User: A loop phenylalanine of my target, a BON domain-containing protein from an Anaerolineae bacterium, lies against both helices of a 71-residue minibinder.

Target: MRTGPTGTFVADRQRRSRRCRNVWSKESMAERDDAELTAAVLAALRRNTFLRPLAIDVVVDDGVVTLSGSVESELIRQTAEREVRLIEGVKDVQNMLTVMGAESSSRSDEEIEREVREAMAADPTIDPGHFHVRSQFGRVIITGTAESYEEQESAIAAAKRVPGVEEVEDRIEVSIPMISEERES

Starting binder: SSEEEEREFNRELDRELYRLMKRNYFAFRREMREAGEPPSDEEEEEFLRQMREKAAQLKREMYEEYRRQRQ

Here is the predicted structure of the unmutated complex.
């Protein structure tokens, strides 16, 4: 089984710290090994919810951390630097991250939900009152009860055509009404 | 005016935060899928709640920095 979250064996390293007694000038300048600091920086970037999925390159030299790569916004660039500066042992951060902002006309979840409902209402094979639509960042979840498999498929297809929809999760139940009067009624 | 500039700053910050949340949300779903099981509805709702709290915290920090610079 794994020996811890790092996945490495560290038992031998934990015993060497005893030599640091009574070295006040060194303790006031206590610096981590660059390798240990690199690991700490990477861990901090992974702990941050908004930075974890990013490929940010990290180089540490004598306590100076260089961040490089391409990010989509100044917000991300500033967030990365702030997180790194909080780490004990970091002397300075050289932020070489490049903002490659793509103009994004992100649709809100409210707009997506509204447009999905409108798309359903425009399809005569769909009774939009049978369905409830929720969007979470473009993942559309459709619940409710369709009266036929054709209606279920039509509802899903309508949602998929709406701009901004990334995924559609089908949680529709199909309940075929009691057989009505066949061809006479 | 500086009030119009502040409103535009907040609107742009909201757009950036939404993009960050969207990307992070789908990264979370990808990680869970690669680990063998998609998240339960409860796990997903908790992730979203925590992510929105973190985004609100980041928004406050960025707005405070903006005001400090224009002080």
């Amino acid at each position: 089984m794994r020996t811890g979250p790092t996945g490495t064996f560290v038992a031998d390293r934990q015993r060497r710290s005893r030599r640091c007694r009574n070295v006040w000038s060194k303790e006031s300048m206590a610096e981590r090994d660059d390798a240990e600091l690199t690991a700490a920086v990477l861990a901090a970037l992974r702990r941050n919810t908004f930075l974890r999925p990013l490929a940010i390159d990290v180089v540490v030299d004598d306590g100076v951390v260089t961040l490089s790569g391409s990010v989509e916004s100044e917000l991300i660039r500033q967030t990365a630097e702030r997180e790194v500066r909080l780490i004990e042992g970091v002397k300075d951060v050289q932020n070489m991250l490049t903002v490659m902002g793509a103009e994004s006309s992100s649709r809100s979840d409210e707009e997506i939900e509204r447009e999905v409902r409108e798309a359903m209402a425009a399809d005569p094979t769909i009774d939009p009152g049978h369905f409830h639509v929720r969007s979470q960042f473009g993942r559309v979840i459709i619940t409710g009860t369709a009266e036929s498999y054709e209606e279920q498929e039509s509802a899903i297809a309508a949602a998929k055509r709406v701009p901004g929809v990334e995924e559609v999760e089908d949680r529709i139940e199909v309940s075929i009404p009691m057989i009505s009067e066949e061809r006479e009624s | 005016s500086s009030e119009e500039e502040e409103r535009e700053f907040n609107r742009e910050l909201d757009r950036e935060l939404y993009r960050l949340m969207k990307r992070n949300y789908f990264a979370f779903r990808r990680e869970m899928r690669e680990a063998g099981e998609p998240p339960s509805d409860e796990e997903e709702e908790e992730f979203l709640r925590q992510m929105r709290e973190k985004a609100a915290q980041l928004k406050r920090e960025m707005y405070e920095e903006y005001r400090r610079q224009r002080q």

What does the binder face?

Expert: That residue, target Phe50, forms a hydrophobic patch with Leu75. Target Phe137 offers another, bordered by charged Arg139, Glu166 and Glu167. All structures and binding effects here are computed, not measured.

User: Would Arg19Leu with Tyr25Leu strengthen the binder's grip?

Expert: No, the predicted grip weakens. On helix 1, Arg19 only grazes the target, whereas Tyr25 hydrogen-bonds to target Gln136 and Arg139. Leucine cannot make those bonds, a plausible cause, though the variant has no reliable pose.

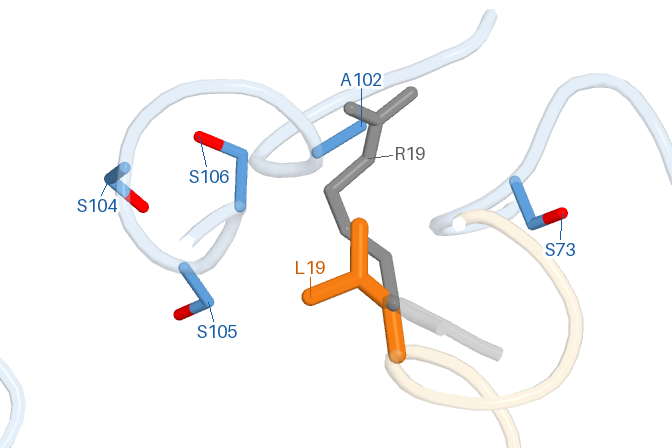
Arg19Leu near target Ser73, Ser104 and Ser106, with the old side chain gray, the new orange and target residues blue. Each close-up shows one of several predicted models, with close polar atoms joined by dashes; only those that persist from model to model count as bonds in the text.

User: Are Met51Leu and Met62Leu likely to hurt the interaction?

Expert: No, it is predicted to stay about the same. On helix 2, Leu51 keeps target Phe50 but loses Phe137, and Leu62 loses target Gln78 and only brushes Leu75. Neither is kept.

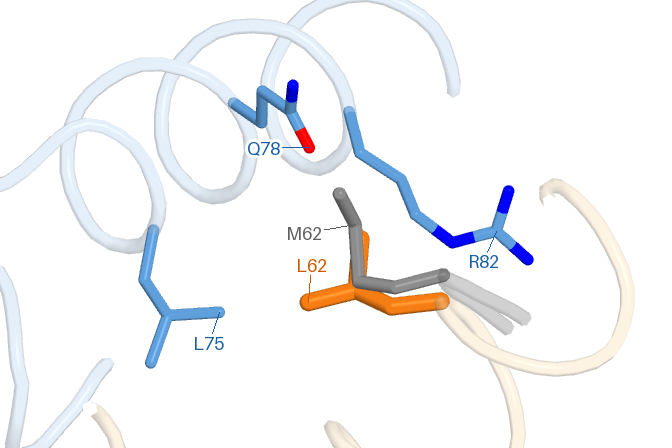
Met62Leu beside target Leu75, Gln78 and Arg82.

User: Explain what Arg23Lys with Glu61Ile does to binding.

Expert: The pair impairs predicted binding. Arg23 packs against target Leu54 and forms a salt bridge with Glu72, while Glu61 hardly reaches target Arg82. Shorter lysine may not reproduce arginine's contacts, but its placement is uncertain.

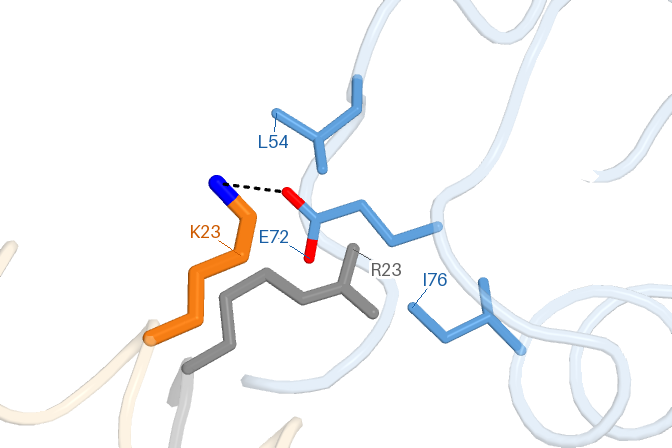
Arg23Lys beside target Leu54, Glu72 and Ile76.

User: Do Leu20Phe and Phe26Tyr make the binder stick better?

Expert: No, modelled binding stays roughly level, although the binder shifts. Phe20 keeps target Phe50 but trades Leu75 and Ile76 for Thr49. Tyr26, with its added hydroxyl, hydrogen-bonds to the target backbone at Phe137 and Arg139.

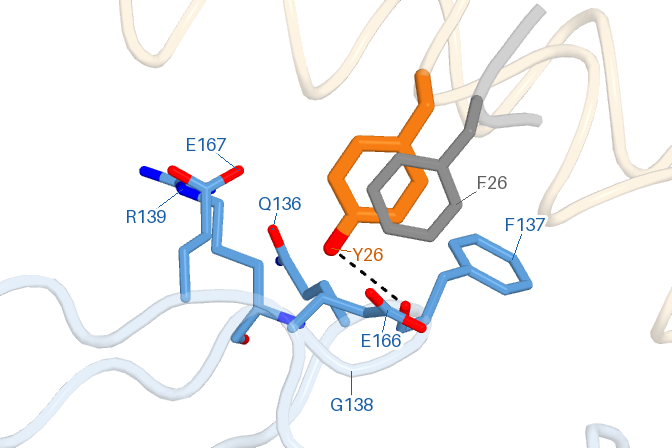
Phe26Tyr among target Phe137, Arg139 and Glu166.

User: Would Glu16Arg with Glu61Ser tighten the hold?

Expert: No, the predicted hold loosens, and no dependable pose emerges. Glu16 rests on target Ser73 and Leu75 at the start of a helix, a setting that generally favors negative charge, so arginine may suit it poorly.

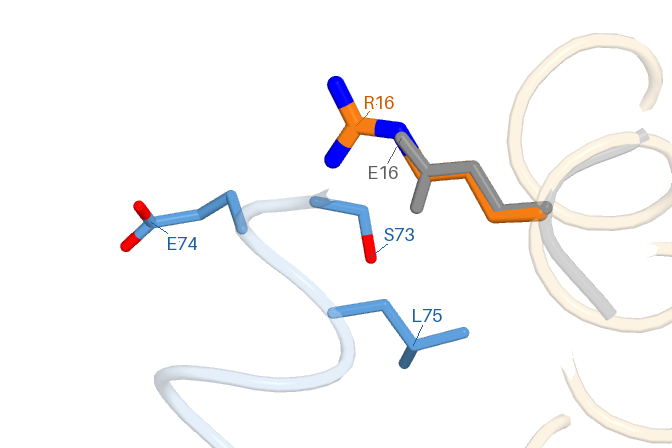
Glu16Arg, overlaid on the parent's pose, near target Ser73, Glu74 and Leu75.

User: Is Leu20Asp with Ala55Phe likely to hurt?

Expert: Yes, it is expected to hurt. Leu20 lies against target Phe50, Leu75 and Ile76, and binder Ala55 also meets that phenylalanine. Burying a charge or crowding the ring could be responsible, but there is no trustworthy pose to tell.

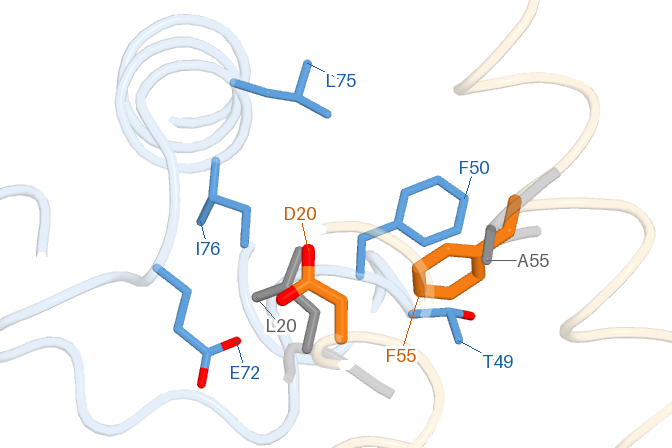
Leu20Asp and Ala55Phe around target Phe50, Leu75 and Ile76.

User: Explain the effect of Phe26Lys with Met51Leu.

Expert: Computed binding is essentially unchanged. Lys26 exchanges broad aromatic packing around target Phe137 and Arg139 for a salt bridge to Glu166, which may compensate. Leu51 again loses target Phe137.

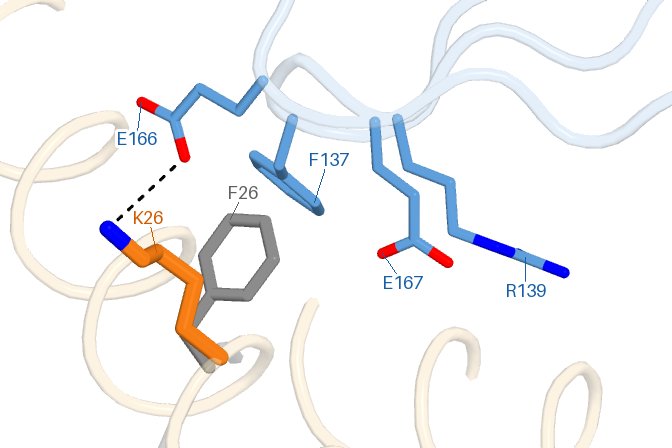
Phe26Lys near target Phe137, Arg139 and Glu166.

User: Do Arg23Lys and Tyr25Ile improve sticking?

Expert: No, predicted binding worsens, leaving the starting design as the parent sequence. The variant cannot be placed reliably. Altering the bridge to target Glu72 or losing tyrosine's bonds to target Gln136 and Arg139 could each contribute.

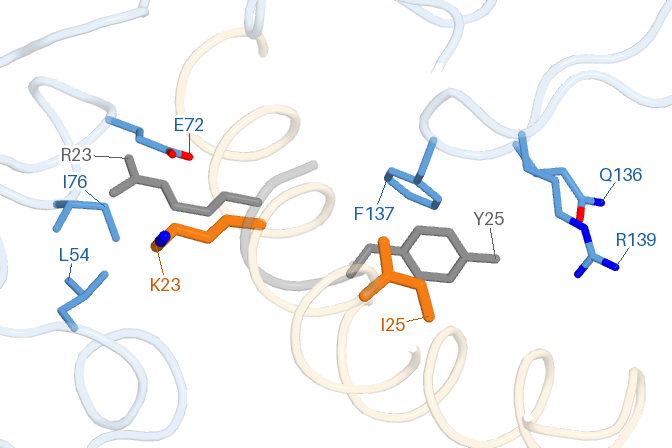
Arg23Lys and Tyr25Ile with target Glu72, Gln136 and Arg139.

User: Would Phe9Tyr with Glu16Asp strengthen the grip?

Expert: Yes, predicted binding strengthens, and both enter the parent sequence. Position 9 has no steady contact either way, and shorter Asp16 still meets target Ser73 and Leu75. Elsewhere, binder Asn24 gains a hydrogen bond to target Thr49, and binder Arg33 a salt bridge to target Glu167, so the benefit may be indirect.

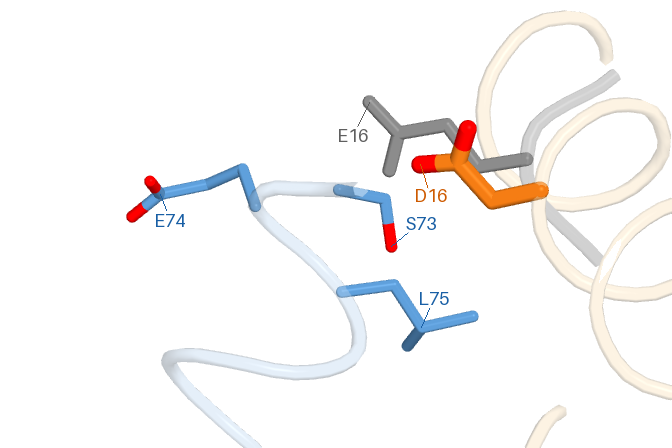
Glu16Asp beside target Ser73, Glu74 and Leu75.

User: Are Leu17Ile, Lys22Pro and Asp41Glu likely to do harm?

Expert: Yes, predicted binding falls sharply, with no credible pose. In the parent sequence, Leu17 touches target Leu75, while Lys22 and Asp41 pair with target Glu166 and Arg171. Proline removes a charge and may distort helix 1, though this trial does not isolate it.

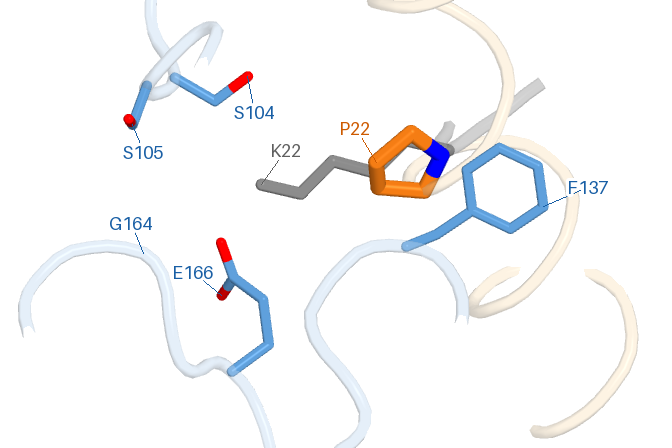
Lys22Pro, overlaid on the parent's pose, near target Phe137 and Glu166.

User: Explain what Glu44Leu, Glu61Gln and Met62Phe do.

Expert: They leave modelled binding about level and are not kept. Positions 44 and 61 give up salt bridges to target Arg139 and Arg82. The larger Phe62 adds packing against that same Arg82, perhaps offsetting the loss.

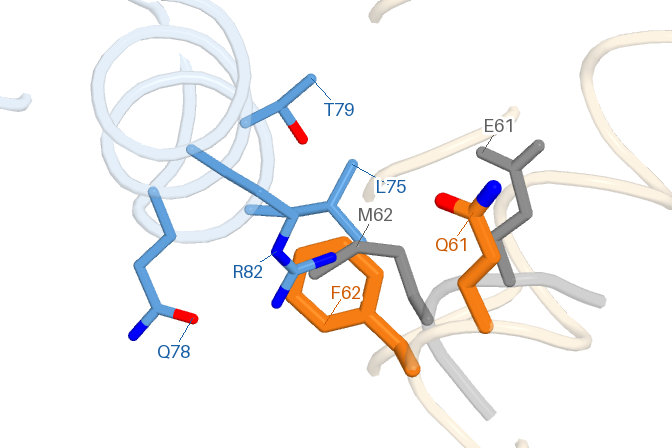
Met62Phe and Glu61Gln by target Leu75, Gln78 and Arg82.

User: Does Tyr18Arg with Arg19Val make the binder stick better?

Expert: No, predicted binding barely moves, so the parent sequence stands. Arg18 loses tyrosine's hydrogen bonds to target Arg107 and Asp109, bonding instead to the Ser106 backbone. Val19 gains packing against target Glu72 and Ser105.

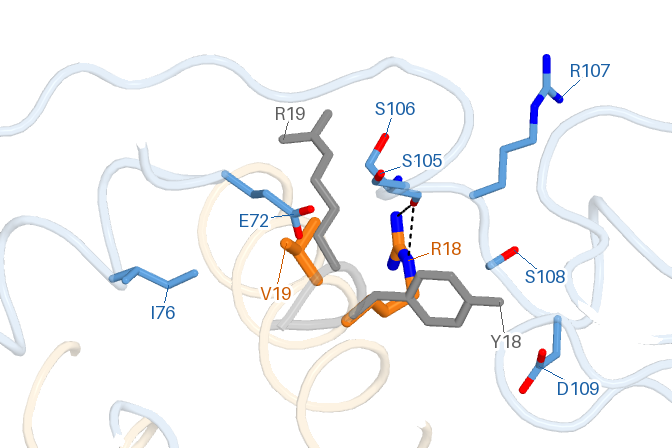
Tyr18Arg and Arg19Val near target Glu72, Ser106 and Asp109.

User: Would Tyr18Arg, Arg29Trp and Glu61Gln strengthen the hold?

Expert: Yes, the computed hold strengthens, and all three carry forward. Here Arg18 keeps the bond to target Arg107's backbone and forms a salt bridge with Asp109. Trp29 gives up a bridge to target Glu167 but lies against Arg139 without the former like-charge repulsion. Gln61 still touches target Arg82. The other two mutations appeared in neutral trials, which hints at Trp29 without isolating it.

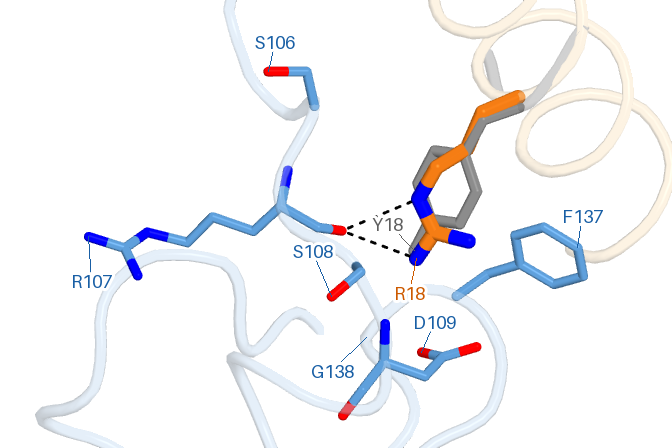
Tyr18Arg among target Arg107, Asp109 and Phe137.

User: Is Leu20Ala with Glu44Asp likely to hurt?

Expert: No, it is predicted to help, and both join the parent sequence. Ala20 retains only target Phe50, while Asp44 preserves the bridge to target Arg139. Binder Arg19 now bonds to target Glu72's backbone, suggesting that a smaller neighbor lets the helix settle closer.

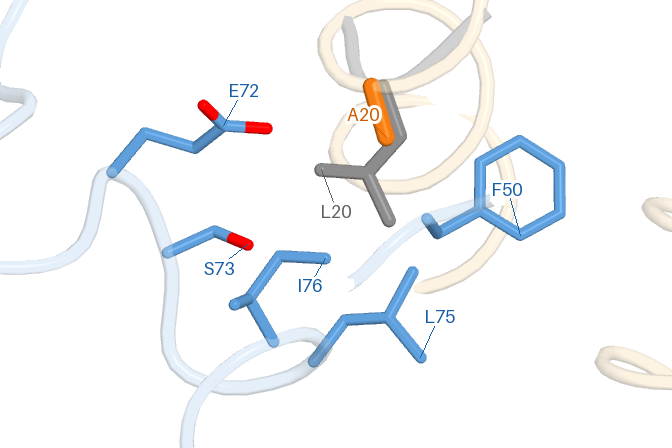
Leu20Ala near target Phe50, Glu72 and Leu75.

User: Explain how Glu12Met with Asn24Leu affects binding.

Expert: The pair enhances predicted binding and is kept. Position 12 has no lasting contact before or after. Leu24 replaces a hydrogen bond to target Thr49's backbone with packing against Thr49, Phe50 and Pro53, plausibly a better match for that largely nonpolar loop. Binder Met21 and Met51 lose contact with target Phe50.

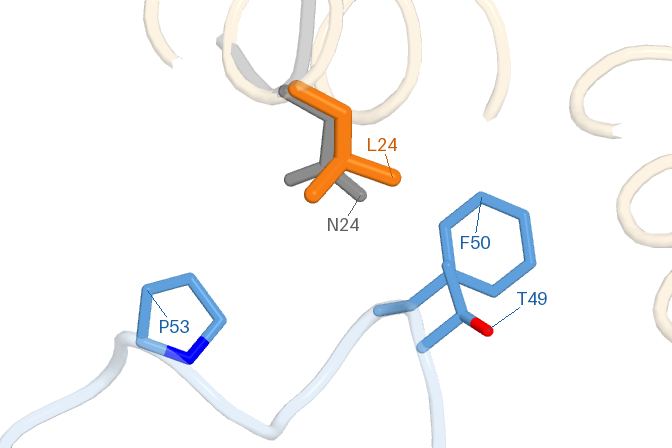
Asn24Leu against target Thr49, Phe50 and Pro53.

User: Do Gln57Ile and Met62Leu improve sticking?

Expert: No, expected binding stays roughly where it was, and neither is adopted. Position 57 makes no steady contact, and Leu62 meets target Leu75 and Gln78 as methionine does.

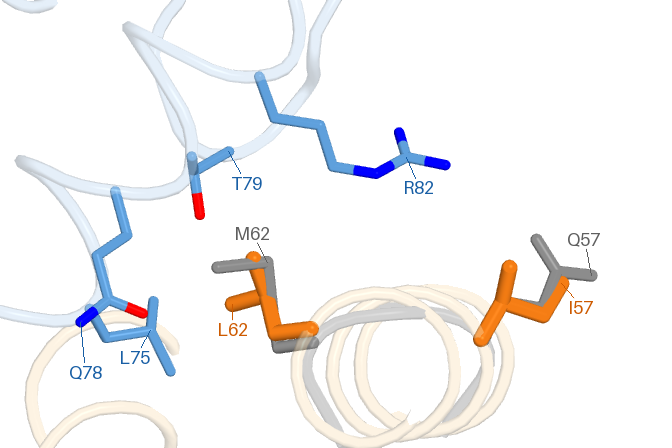
Met62Leu and Gln57Ile with target Leu75, Gln78 and Thr79.

User: Would Leu17Phe with Lys54Arg strengthen the grip?

Expert: No, the predicted grip is far weaker. Phe17 leaves target Leu75 for Phe50, and Arg54 loses lysine's hydrogen bond to target Thr49 and its packing against Phe50. Binder Asp16 and Leu58 also lose contacts with target Leu75, so added bulk may unseat this patch.

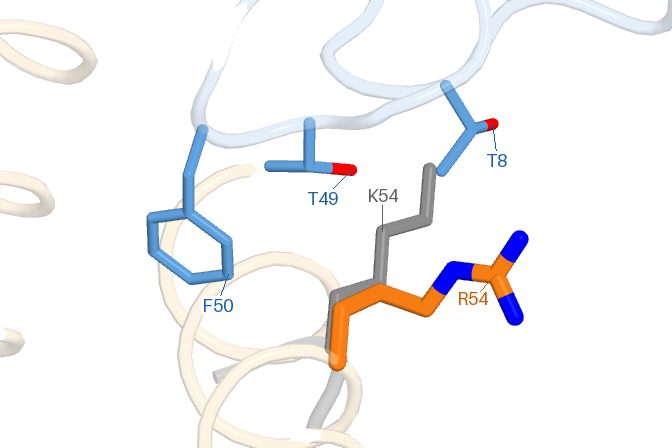
Lys54Arg near target Thr49 and Phe50.

User: Are Asp16Ala and Leu24Asn likely to hurt?

Expert: Yes, modelled binding drops greatly. Ala16 cannot keep aspartate's hydrogen bond to target Leu75's backbone. Asn24 regains its bond to target Thr49 but loses packing against Thr49 and Pro53. Either loss could matter.

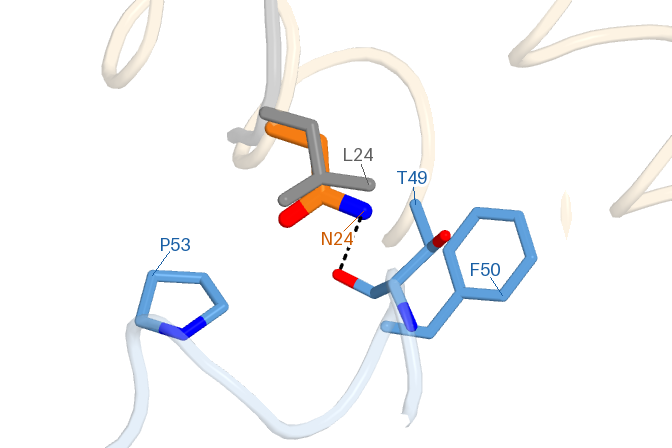
Leu24Asn beside target Thr49, Phe50 and Pro53.

User: Which design comes out best?

Expert: The one carrying Phe9Tyr, Glu12Met, Glu16Asp, Tyr18Arg, Leu20Ala, Asn24Leu, Arg29Trp, Glu44Asp and Glu61Gln. It is predicted to bind far better than the start, with a confidently modelled interface.

Final binder: SSEEEEREYNRMLDRDLRRAMKRLYFAFWREMREAGEPPSDEEDEEFLRQMREKAAQLKRQMYEEYRRQRQ

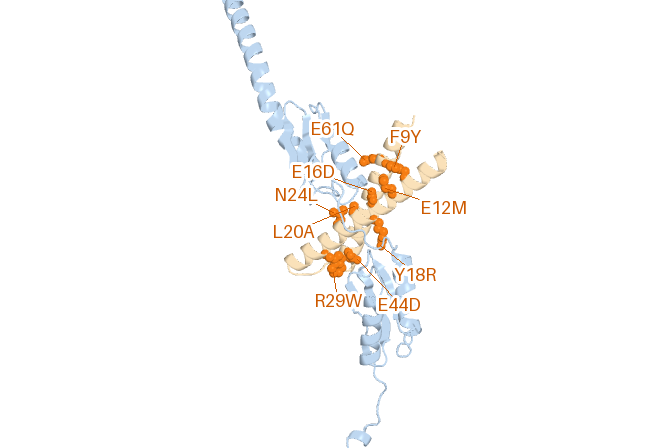
The final complex, with the target pale blue, the binder pale orange and side chains that differ from the start as orange spheres.

User: What does this target want from a binder?

Expert: Around target Phe50 and Leu75, the predictions favor modestly sized nonpolar side chains: binder Leu17, Ala20, Leu24, Ala55 and Leu58. At that patch's edges, they favor Asp16 bonding to the target backbone, Arg23 pairing with target Glu72, and Lys54 bonding to target Thr49.

Around target Phe137 and Arg139, they favor binder aromatics, including hydrogen-bonding Tyr25 and Trp29, ringed by complementary charges: Arg18, Lys22 and Asp44 opposite target Asp109, Glu166 and Arg139. Binder positions 26, 51 and 62 tolerate the replacements tried.

The predictions disfavor designs with proline in helix 1, arginine or alanine at 16, aspartate at 20, lysine at 23, aliphatic residues at 25, or extra bulk at 17, 54 and 55. Because the mutations come in groups, each single-position preference remains an inference.